Substitutions in a nanobody modelled against NfuA

The target was the Fe/S biogenesis protein NfuA from Planctomycetota, possibly a single domain of it.

Target sequence: MPTPAIDPALAHLEPHVRRVIDEFRPYILADGGDIEFLGIDARRMVRVRLKGACVGCPASFNTLQMGLERLMLAQVPSVRGVENSP

Starting nanobody, numbered sequentially along the chain: QVQLVETGGGLVQAGGSLRLSCAASGNISSMNRLGWYRQAPGKQRELVAAIIPGDILIYADSVQGRFTISRDNAKNAVYLQMNSLTPEDTAVYFCNAIKKPSSTSTRANVYWGQGTQVTVSS

Backbone model:
């Protein structure tokens, strides 16, 4: 597993971002998938990878990514969004 | 344990509307996610709509603008209003609820209904 790539200026956000992802993960697991935290880049984007056996359900993953992004922005307003890097 | 029972499915002509209801035996106000999924013959189950924490509503692209998820905590029920139906919406629709045992848990209890058939004729 690669080490998360976090912009040093945003390192203080990591615990908060991880907490949101962990809170959301059960919803993804219910659909047969999982989520990996990849980092926070200089654009203030939270980078993730949606994975698992149900990756072939693209509509569900797009819907789940939108939900994760809304939750993330509500709880960690200093980030700009969530980006899936398959 | 929480039991979920869907009603409101049936046969409808294209362009028509249906309202699905999901009655819960447990308190839905404590659920971390309430949702509707569907499964068409020969296809994988897909998420159609959900209510997640903060009362944030999410929808699959294929139903955005046509379907509305809602809940009534007093009646312990979840609804899916489906408008402008097409034959592509034909599927068994399942109600789903997810509850974390605690606010810090990384596990969740997942509850499913038995499903209700929606058939949209051309």
């Amino acid at each position: 597993m690669p080490t998360p790539a976090i912009d040093p200026a945003l390192a203080h956000l990591e615990p908060h971002v991880r907490r949101v992802i962990d809170e959301f993960r059960p919803y993804i697991l219910a659909d047969g998938g999982d989520i990996e935290f990849l980092g926070i880049d200089a654009r203030r984007m939270v980078r993730v990878r949606l994975k698992g056996a149900c990756v072939g359900c693209p509509a569900s993953f797009n819907t789940l990514q939108m939900g994760l992004e809304r939750l993330m922005l509500a709880q960690v307003p200093s980030v700009r969004g969530v980006e899936n890097s398959p | 344990q929480v039991q979920l029972v869907e009603t409101g499915g049936g046969l409808v002509q294209a362009g028509g509307s249906l309202r699905l209801s999901c009655a819960a035996s447990g308190n839905i106000s404590s659920m971390n996610r309430l949702g509707w999924y569907r499964q068409a013959p020969g296809k994988q189950r897909e998420l159609v709509a959900a209510i997640i924490p903060g009362d944030i509503l999410i929808y699959a692209d294929s139903v955005q603008g046509r379907f509305t998820i809602s809940r009534d905590n007093a009646k312990n029920a979840v609804y899916l209003q489906m408008n402008s139906l097409t034959p592509e919406d034909t599927a068994v629709y399942f109600c789903n609820a997810i509850k974390k045992p605690s606010s810090t848990s990384t596990r969740a209890n997942v509850y499913w209904g038995q499903g209700t058939q929606v058939t949209v004729s051309s």

All structures and effects described here were computed, and none was measured by experiment.

The first variant combined R33L in CDR1 with I98E in CDR3. The starting nanobody, which served as the template, could not be placed reliably on the target, so neither old residue had a known partner. Predicted affinity fell. The variant's placement was just as uncertain, leaving no contacts to explain the loss.

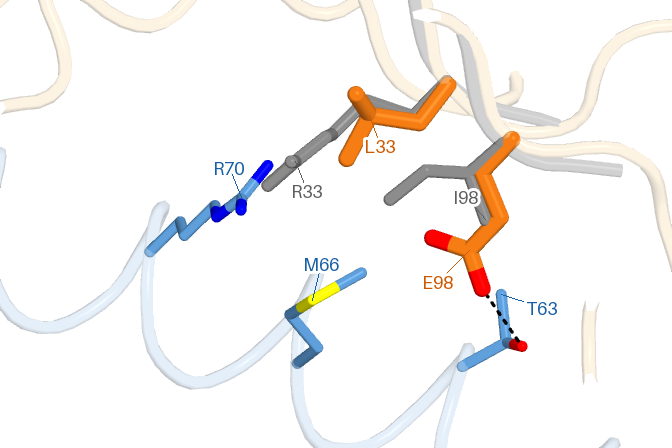
R33L and I98E near target T63, M66 and R70, with the old binder overlaid on the new pose, old side chains gray, new ones orange and target residues blue. These views use one predicted model apiece and draw its polar contacts as dashes; the text follows the consensus of the predictions, so the two can differ.

Next, I58G removed a CDR2 side chain whose partners were likewise unknown. This lowered predicted affinity, and the binding mode stayed unresolved. Glycine offers no hydrophobic side chain and loosens the backbone, either of which might have mattered.

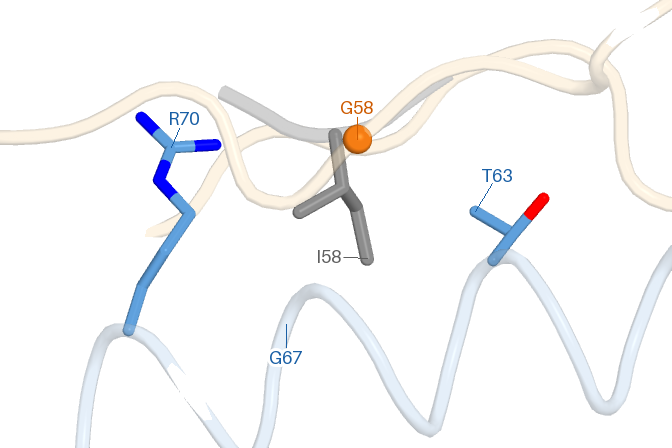
I58G with target T63, G67 and R70.

R33H in CDR1 was then tried with T106E and V110I in CDR3, all at positions without established contacts. Predicted affinity fell again. The variant swapped arginine for a mostly neutral ring and added an acid, but without a trustworthy complex the loss could not be traced to any of the substitutions.

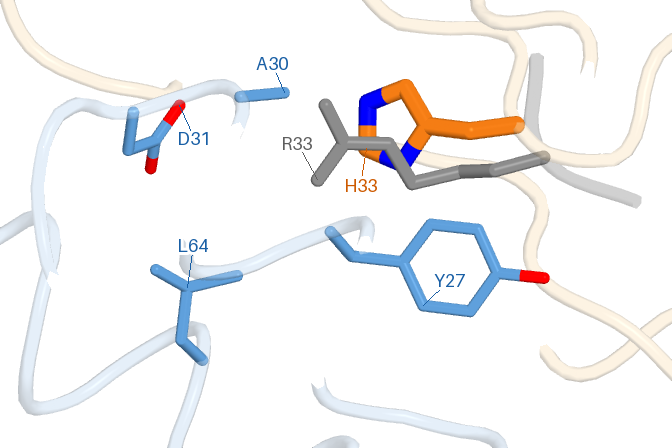
R33H with target Y27, A30, D31 and L64.

L57Q, I58Y and Y59Q rewrote a continuous stretch of CDR2 whose position against the target was unknown. The result was a fall in predicted affinity. The stretch had become more polar, but the model still gave no dependable view of what it faced.

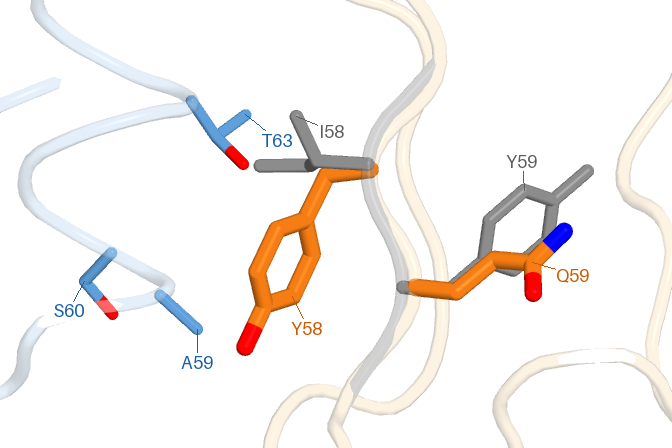
I58Y and Y59Q near target A59, S60 and T63, with the old binder overlaid on the new pose.

Another variant paired P53W and I58Y in CDR2 with A108S in CDR3, again with no known contacts to lose. Its predicted affinity was below the template's. Adding large aromatic side chains to CDR2 had not produced a defined interface in this combination.

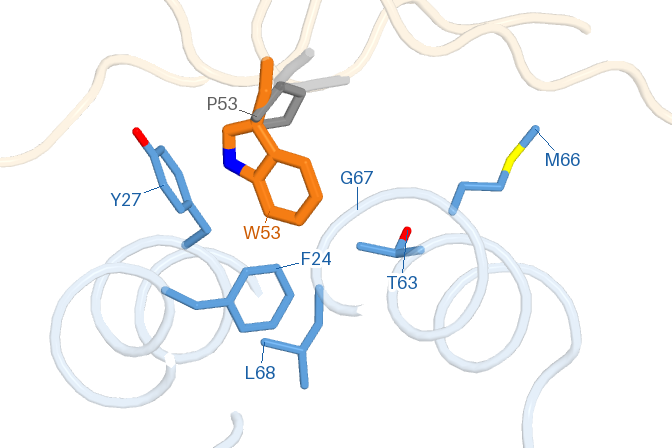
P53W near target F24, Y27, M66 and G67, with the old binder overlaid on the new pose.

P53F in CDR2 came with K100T and A108G in CDR3, where the old residues also had no assignable partners. Predicted affinity dropped, and the placement remained doubtful. Losing a proline and gaining a glycine may have made both loops more flexible, though no contacts supported that reading.

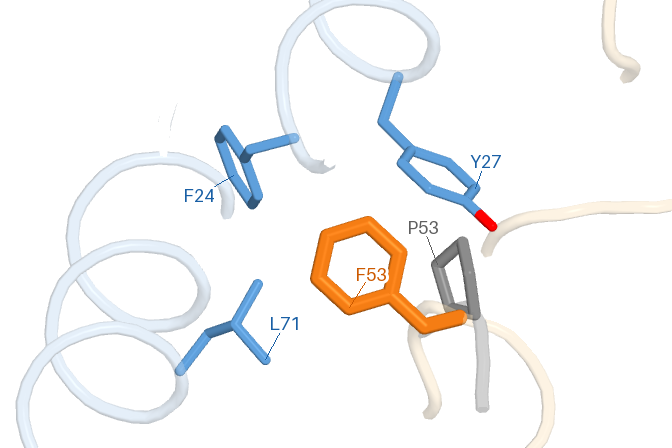
P53F near target F24, Y27 and L71, with the old binder overlaid on the new pose.

I98K alone put a long, positive side chain in CDR3 in place of an isoleucine with no established contact. Predicted affinity fell, with the complex still unresolved. Variants carrying either charge here had now lost ground, a weak hint that the position preferred a nonpolar residue.

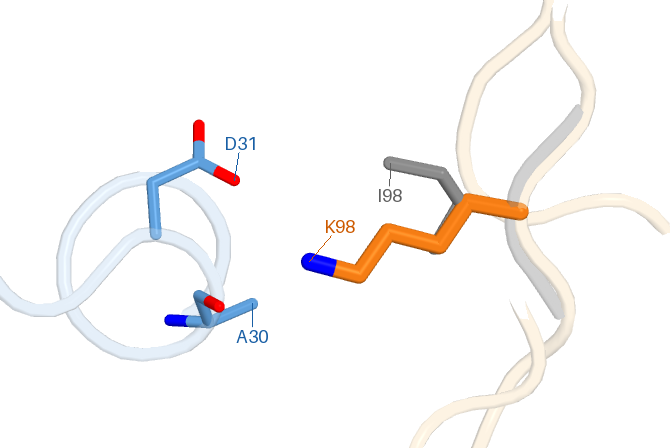
I98K near target A30 and D31, with the old binder overlaid on the new pose.

R33V in CDR1 was combined with the conservative I56L in CDR2, neither old residue having a known partner. Predicted affinity was essentially unchanged, and the starting sequence remained the template. Exchanging the arginine for a small hydrophobic residue was not enough, in this pairing, to settle the nanobody on the target.

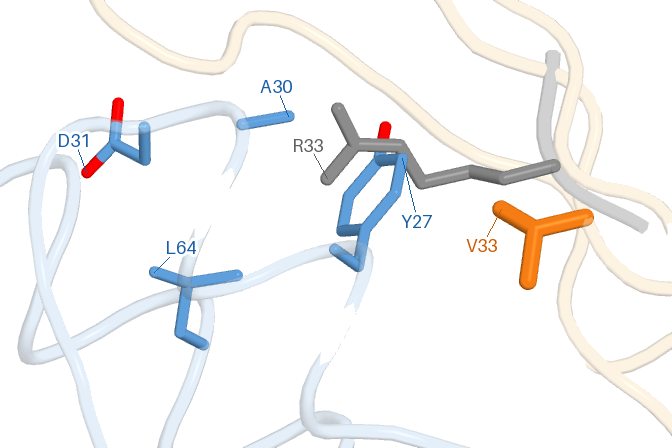
R33V with target Y27, A30, D31 and L64.

R33F in CDR1 and A108V in CDR3 changed the same unplaced template. Predicted affinity rose sharply, and this variant became the template. A well-defined complex appeared, in which binder F33 lay against target Y27 and binder V108 against the neighboring target P26. An aromatic ring suits the broad face of a tyrosine, and valine offers a proline ring more nonpolar surface than alanine does. Together they probably anchored both loops on this helical patch, though their separate shares were unknown.

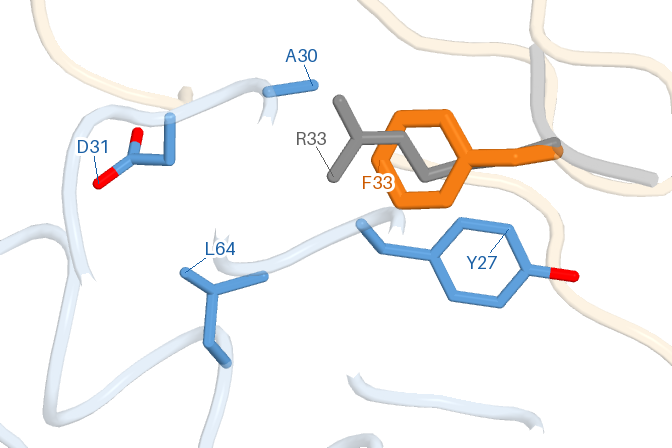
R33F with target Y27, A30, D31 and L64.

G54L added a side chain in CDR2 where the glycine had made no consistent contact. Predicted affinity rose, and the substitution was kept. Binder L54 now reached L71, on another target helix. Because nothing else was changed, the gain belonged to this leucine, most likely because it covered exposed hydrophobic surface that glycine could not reach.

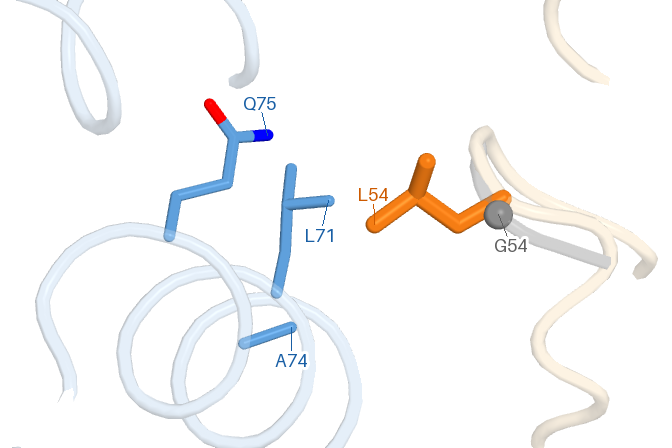
G54L with target L71, A74 and Q75.

F33I and I52V were tried together. Binder F33 had rested on target Y27, and binder I52, in CDR2, on target G67. Predicted affinity fell steeply. I33 still touched target Y27, while V52 shifted to target F24. Binder N32 and P53 both lost contact with the tyrosine, including the backbone hydrogen bond from N32. New contacts from the binder framework, Y37 and L47 with target Y27 and Q44 with target C57, did not compensate. The smaller side chains seemed to let the nanobody slip from its earlier seating.

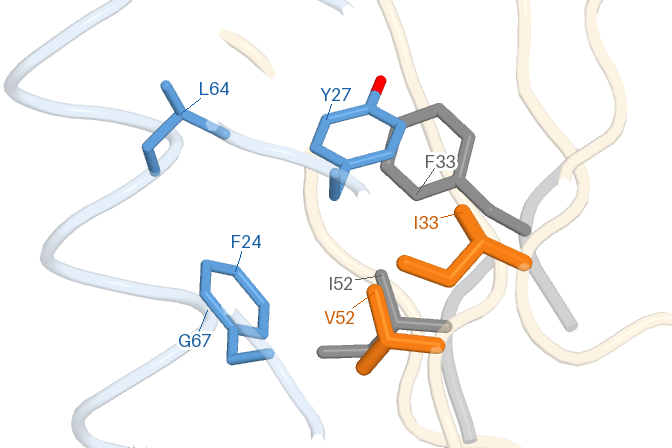
F33I and I52V with target F24, Y27, L64 and G67.

I52N and I58H made two CDR2 isoleucines polar. Both had touched target G67, and I58 also touched target T63. There was a large fall in predicted affinity. The nanobody took a different pose, with its N52 against target L29 and hydrogen-bonded to that residue's backbone, and its H58 against target R25, also with a hydrogen bond. A glycine in a helix leaves a shallow hollow that nonpolar side chains can cover, and giving up that fit probably cost more than the new bonds returned.

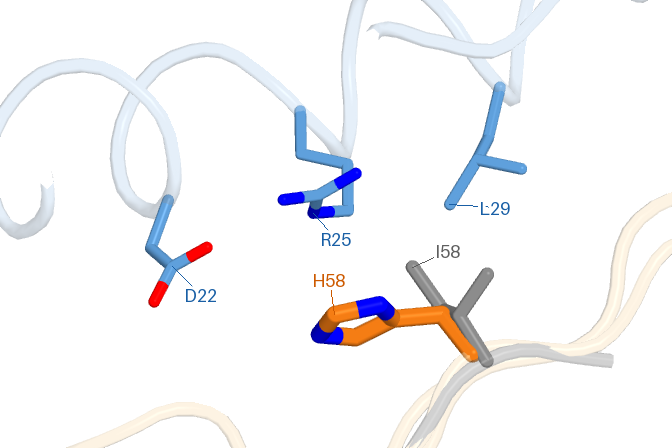
I58H near target D22, R25 and L29, with the old binder overlaid on the new pose.

K100V, T106S and R107D all lay in CDR3. Binder K100 had only grazed target E23, while T106 and R107 had no persistent partners. Predicted affinity rose, and all three passed into the template. V100 joined binder V108 against target P26, whereas S106 and D107 still made no lasting contact. Trading a marginal approach to an acid for nonpolar contact with the proline was the simplest explanation, but effects of the other substitutions on loop shape or charge could not be excluded.

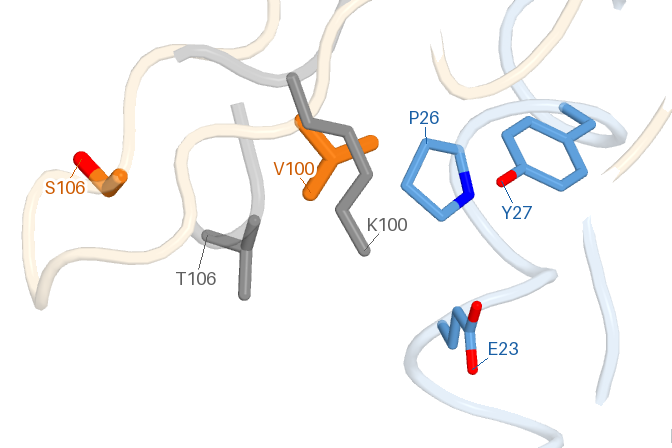
K100V and T106S with target E23, P26 and Y27.

F33M, L54N and I98Y touched all three CDRs. Binder F33 and I98 had flanked target Y27, and binder L54 had met target L71. Predicted affinity fell far below the template's. Each new residue nevertheless kept the old partner, and N54 added a hydrogen bond to target Q75 while Y98 also reached target A30. The contacts alone did not explain the loss. Flexible methionine may have fitted the tyrosine less well than a ring did, or asparagine may have been a poor cover for the target leucine.

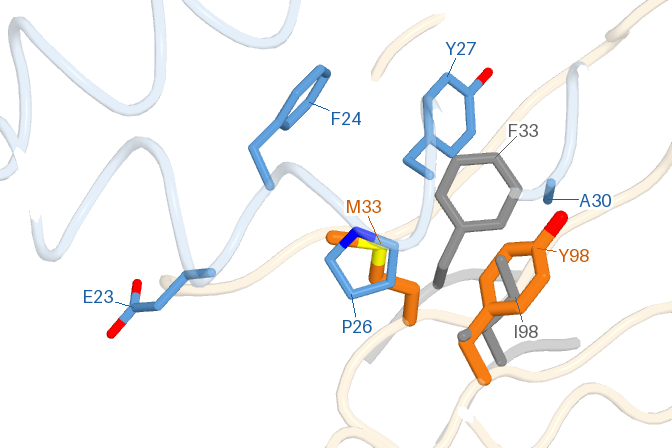
I98Y and F33M with target E23, F24, P26, Y27 and A30.

P53E and L57A were made in CDR2, where P53 had leaned on target Y27 and L57 had formed a backbone hydrogen bond with target R70. Predicted affinity declined. A57 kept that bond, which needs no particular side chain. E53 hydrogen-bonded to target Y27 and touched target L71, and binder Q44 and I52 gained contacts with target C57 and Y27, respectively. However, E53 also sat close to target E23. Repulsion between the acids, perhaps with the loss of proline's rigidity, could have outweighed the additions.

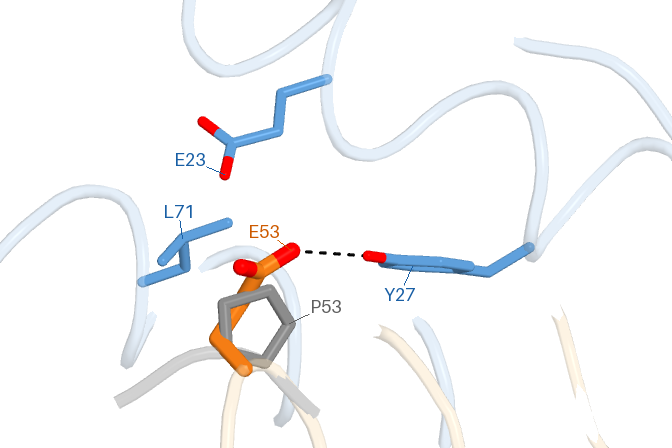
P53E with target E23, Y27 and L71.

I52F, on its own, enlarged the CDR2 residue lying over target G67. Predicted affinity dropped sharply. F52 kept that contact and reached target F24, while binder I58 gained target M66 and binder Q44 gained target C57. But the backbone hydrogen bond between binder N32 and target Y27 was lost. The ring was probably too bulky to fit without displacing its neighbors. With the valine and asparagine variants, this suggested a site sensitive to both size and polarity.

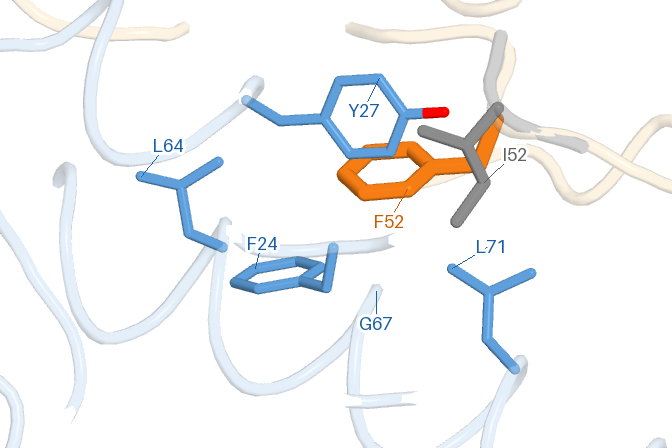
I52F with target F24, Y27, L64, G67 and L71.

N32L in CDR1, P53E in CDR2 and V108A in CDR3 came together. Binder N32 and P53 had touched target Y27, N32 also through a backbone hydrogen bond, and binder V108 had covered target P26. The fall in predicted affinity was large. L32 preserved the asparagine's interactions, but A108 only brushed the proline. E53 again bonded to target Y27 and touched target L71 while crowding the like charge of target E23. Binder L54 lost target L71, and binder I52 moved from target G67 to F24 and Y27. Weakened hydrophobic contacts on top of the repulsion may explain why this variant fared worse than the earlier one with P53E.

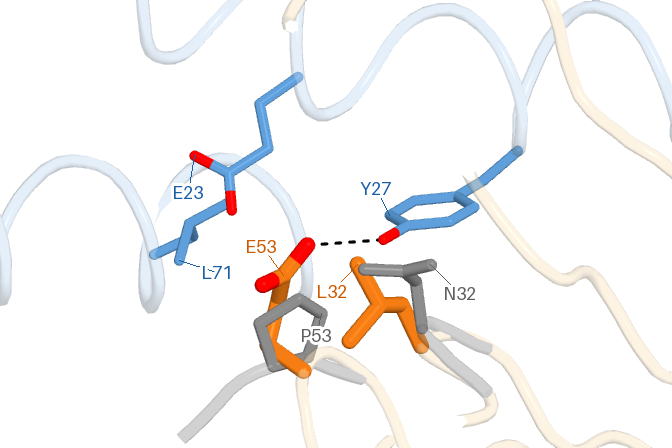
P53E and N32L with target E23, Y27 and L71.

I58N in CDR2 was combined with V100F and V108Q in CDR3. The isoleucine had lain across target T63 and G67, and both valines against target P26. Predicted affinity fell heavily, and the nanobody could no longer be placed reliably. Polar amides at two hydrophobic contacts and a bulky ring at another plausibly disrupted both sides of the interface, but the individual effects could not be separated.

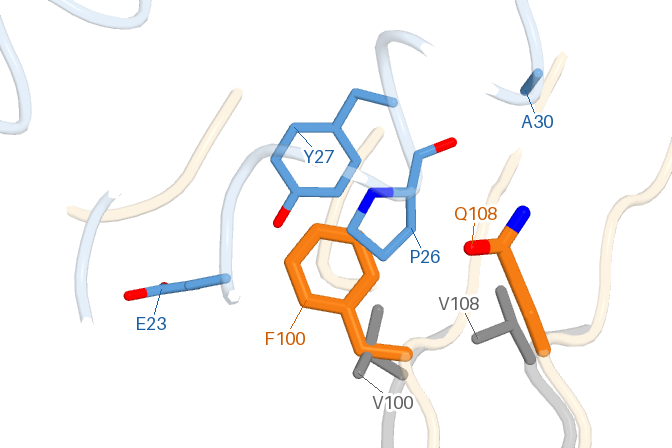
V100F and V108Q near target E23, P26, Y27 and A30, with the variant overlaid on the earlier design's pose.

The best design overall was the template carrying R33F, G54L, K100V, T106S, R107D and A108V. Its predicted affinity was far above that of the starting nanobody, and its interface was modelled with confidence.

Final sequence: QVQLVETGGGLVQAGGSLRLSCAASGNISSMNFLGWYRQAPGKQRELVAAIIPLDILIYADSVQGRFTISRDNAKNAVYLQMNSLTPEDTAVYFCNAIKVPSSTSSDVNVYWGQGTQVTVSS

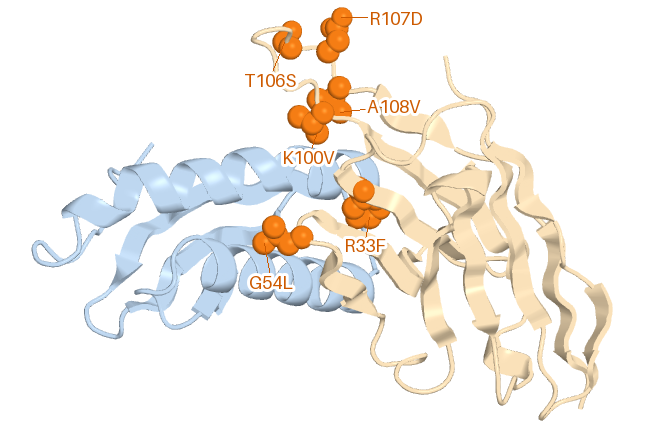
The whole final complex, with the target pale blue, the binder pale orange and side chains that differ from the start as orange spheres.

On this target, the predictions favored close nonpolar cover of two helical patches. At the first, target Y27 was surrounded by binder N32, F33, P53 and I98, with a backbone hydrogen bond from N32. The best designs had phenylalanine at binder position 33 and compact valines at 100 and 108 against target P26, although none of these was tested alone. Binder V110 covered target A30.

At the second patch, the predictions favored medium-sized aliphatic side chains: binder I52 and I58 over target G67, with I58 also on target T63, and binder L54 and I56 against target L71. Leucine at 54 was the one gain isolated by a single substitution. Binder I56 also touched target R70, which formed a backbone hydrogen bond with binder L57. The framework completed the interface through hydrogen bonds from binder Y37, L47 and D61 to target D31, S60 and N62, respectively, with L47 also lying against target T63 and L64.

The predictions argued against an aromatic ring at binder position 52 and, less directly, against an acid at 53 beside target E23, smaller or non-aromatic residues at 33 and shrinking the valine at 108. Variants with polar residues at 52, 54, 58 or 108 also lost predicted affinity, even when they gained hydrogen bonds. What the models favored was a snug hydrophobic fit that preserved the binder's hold on target Y27.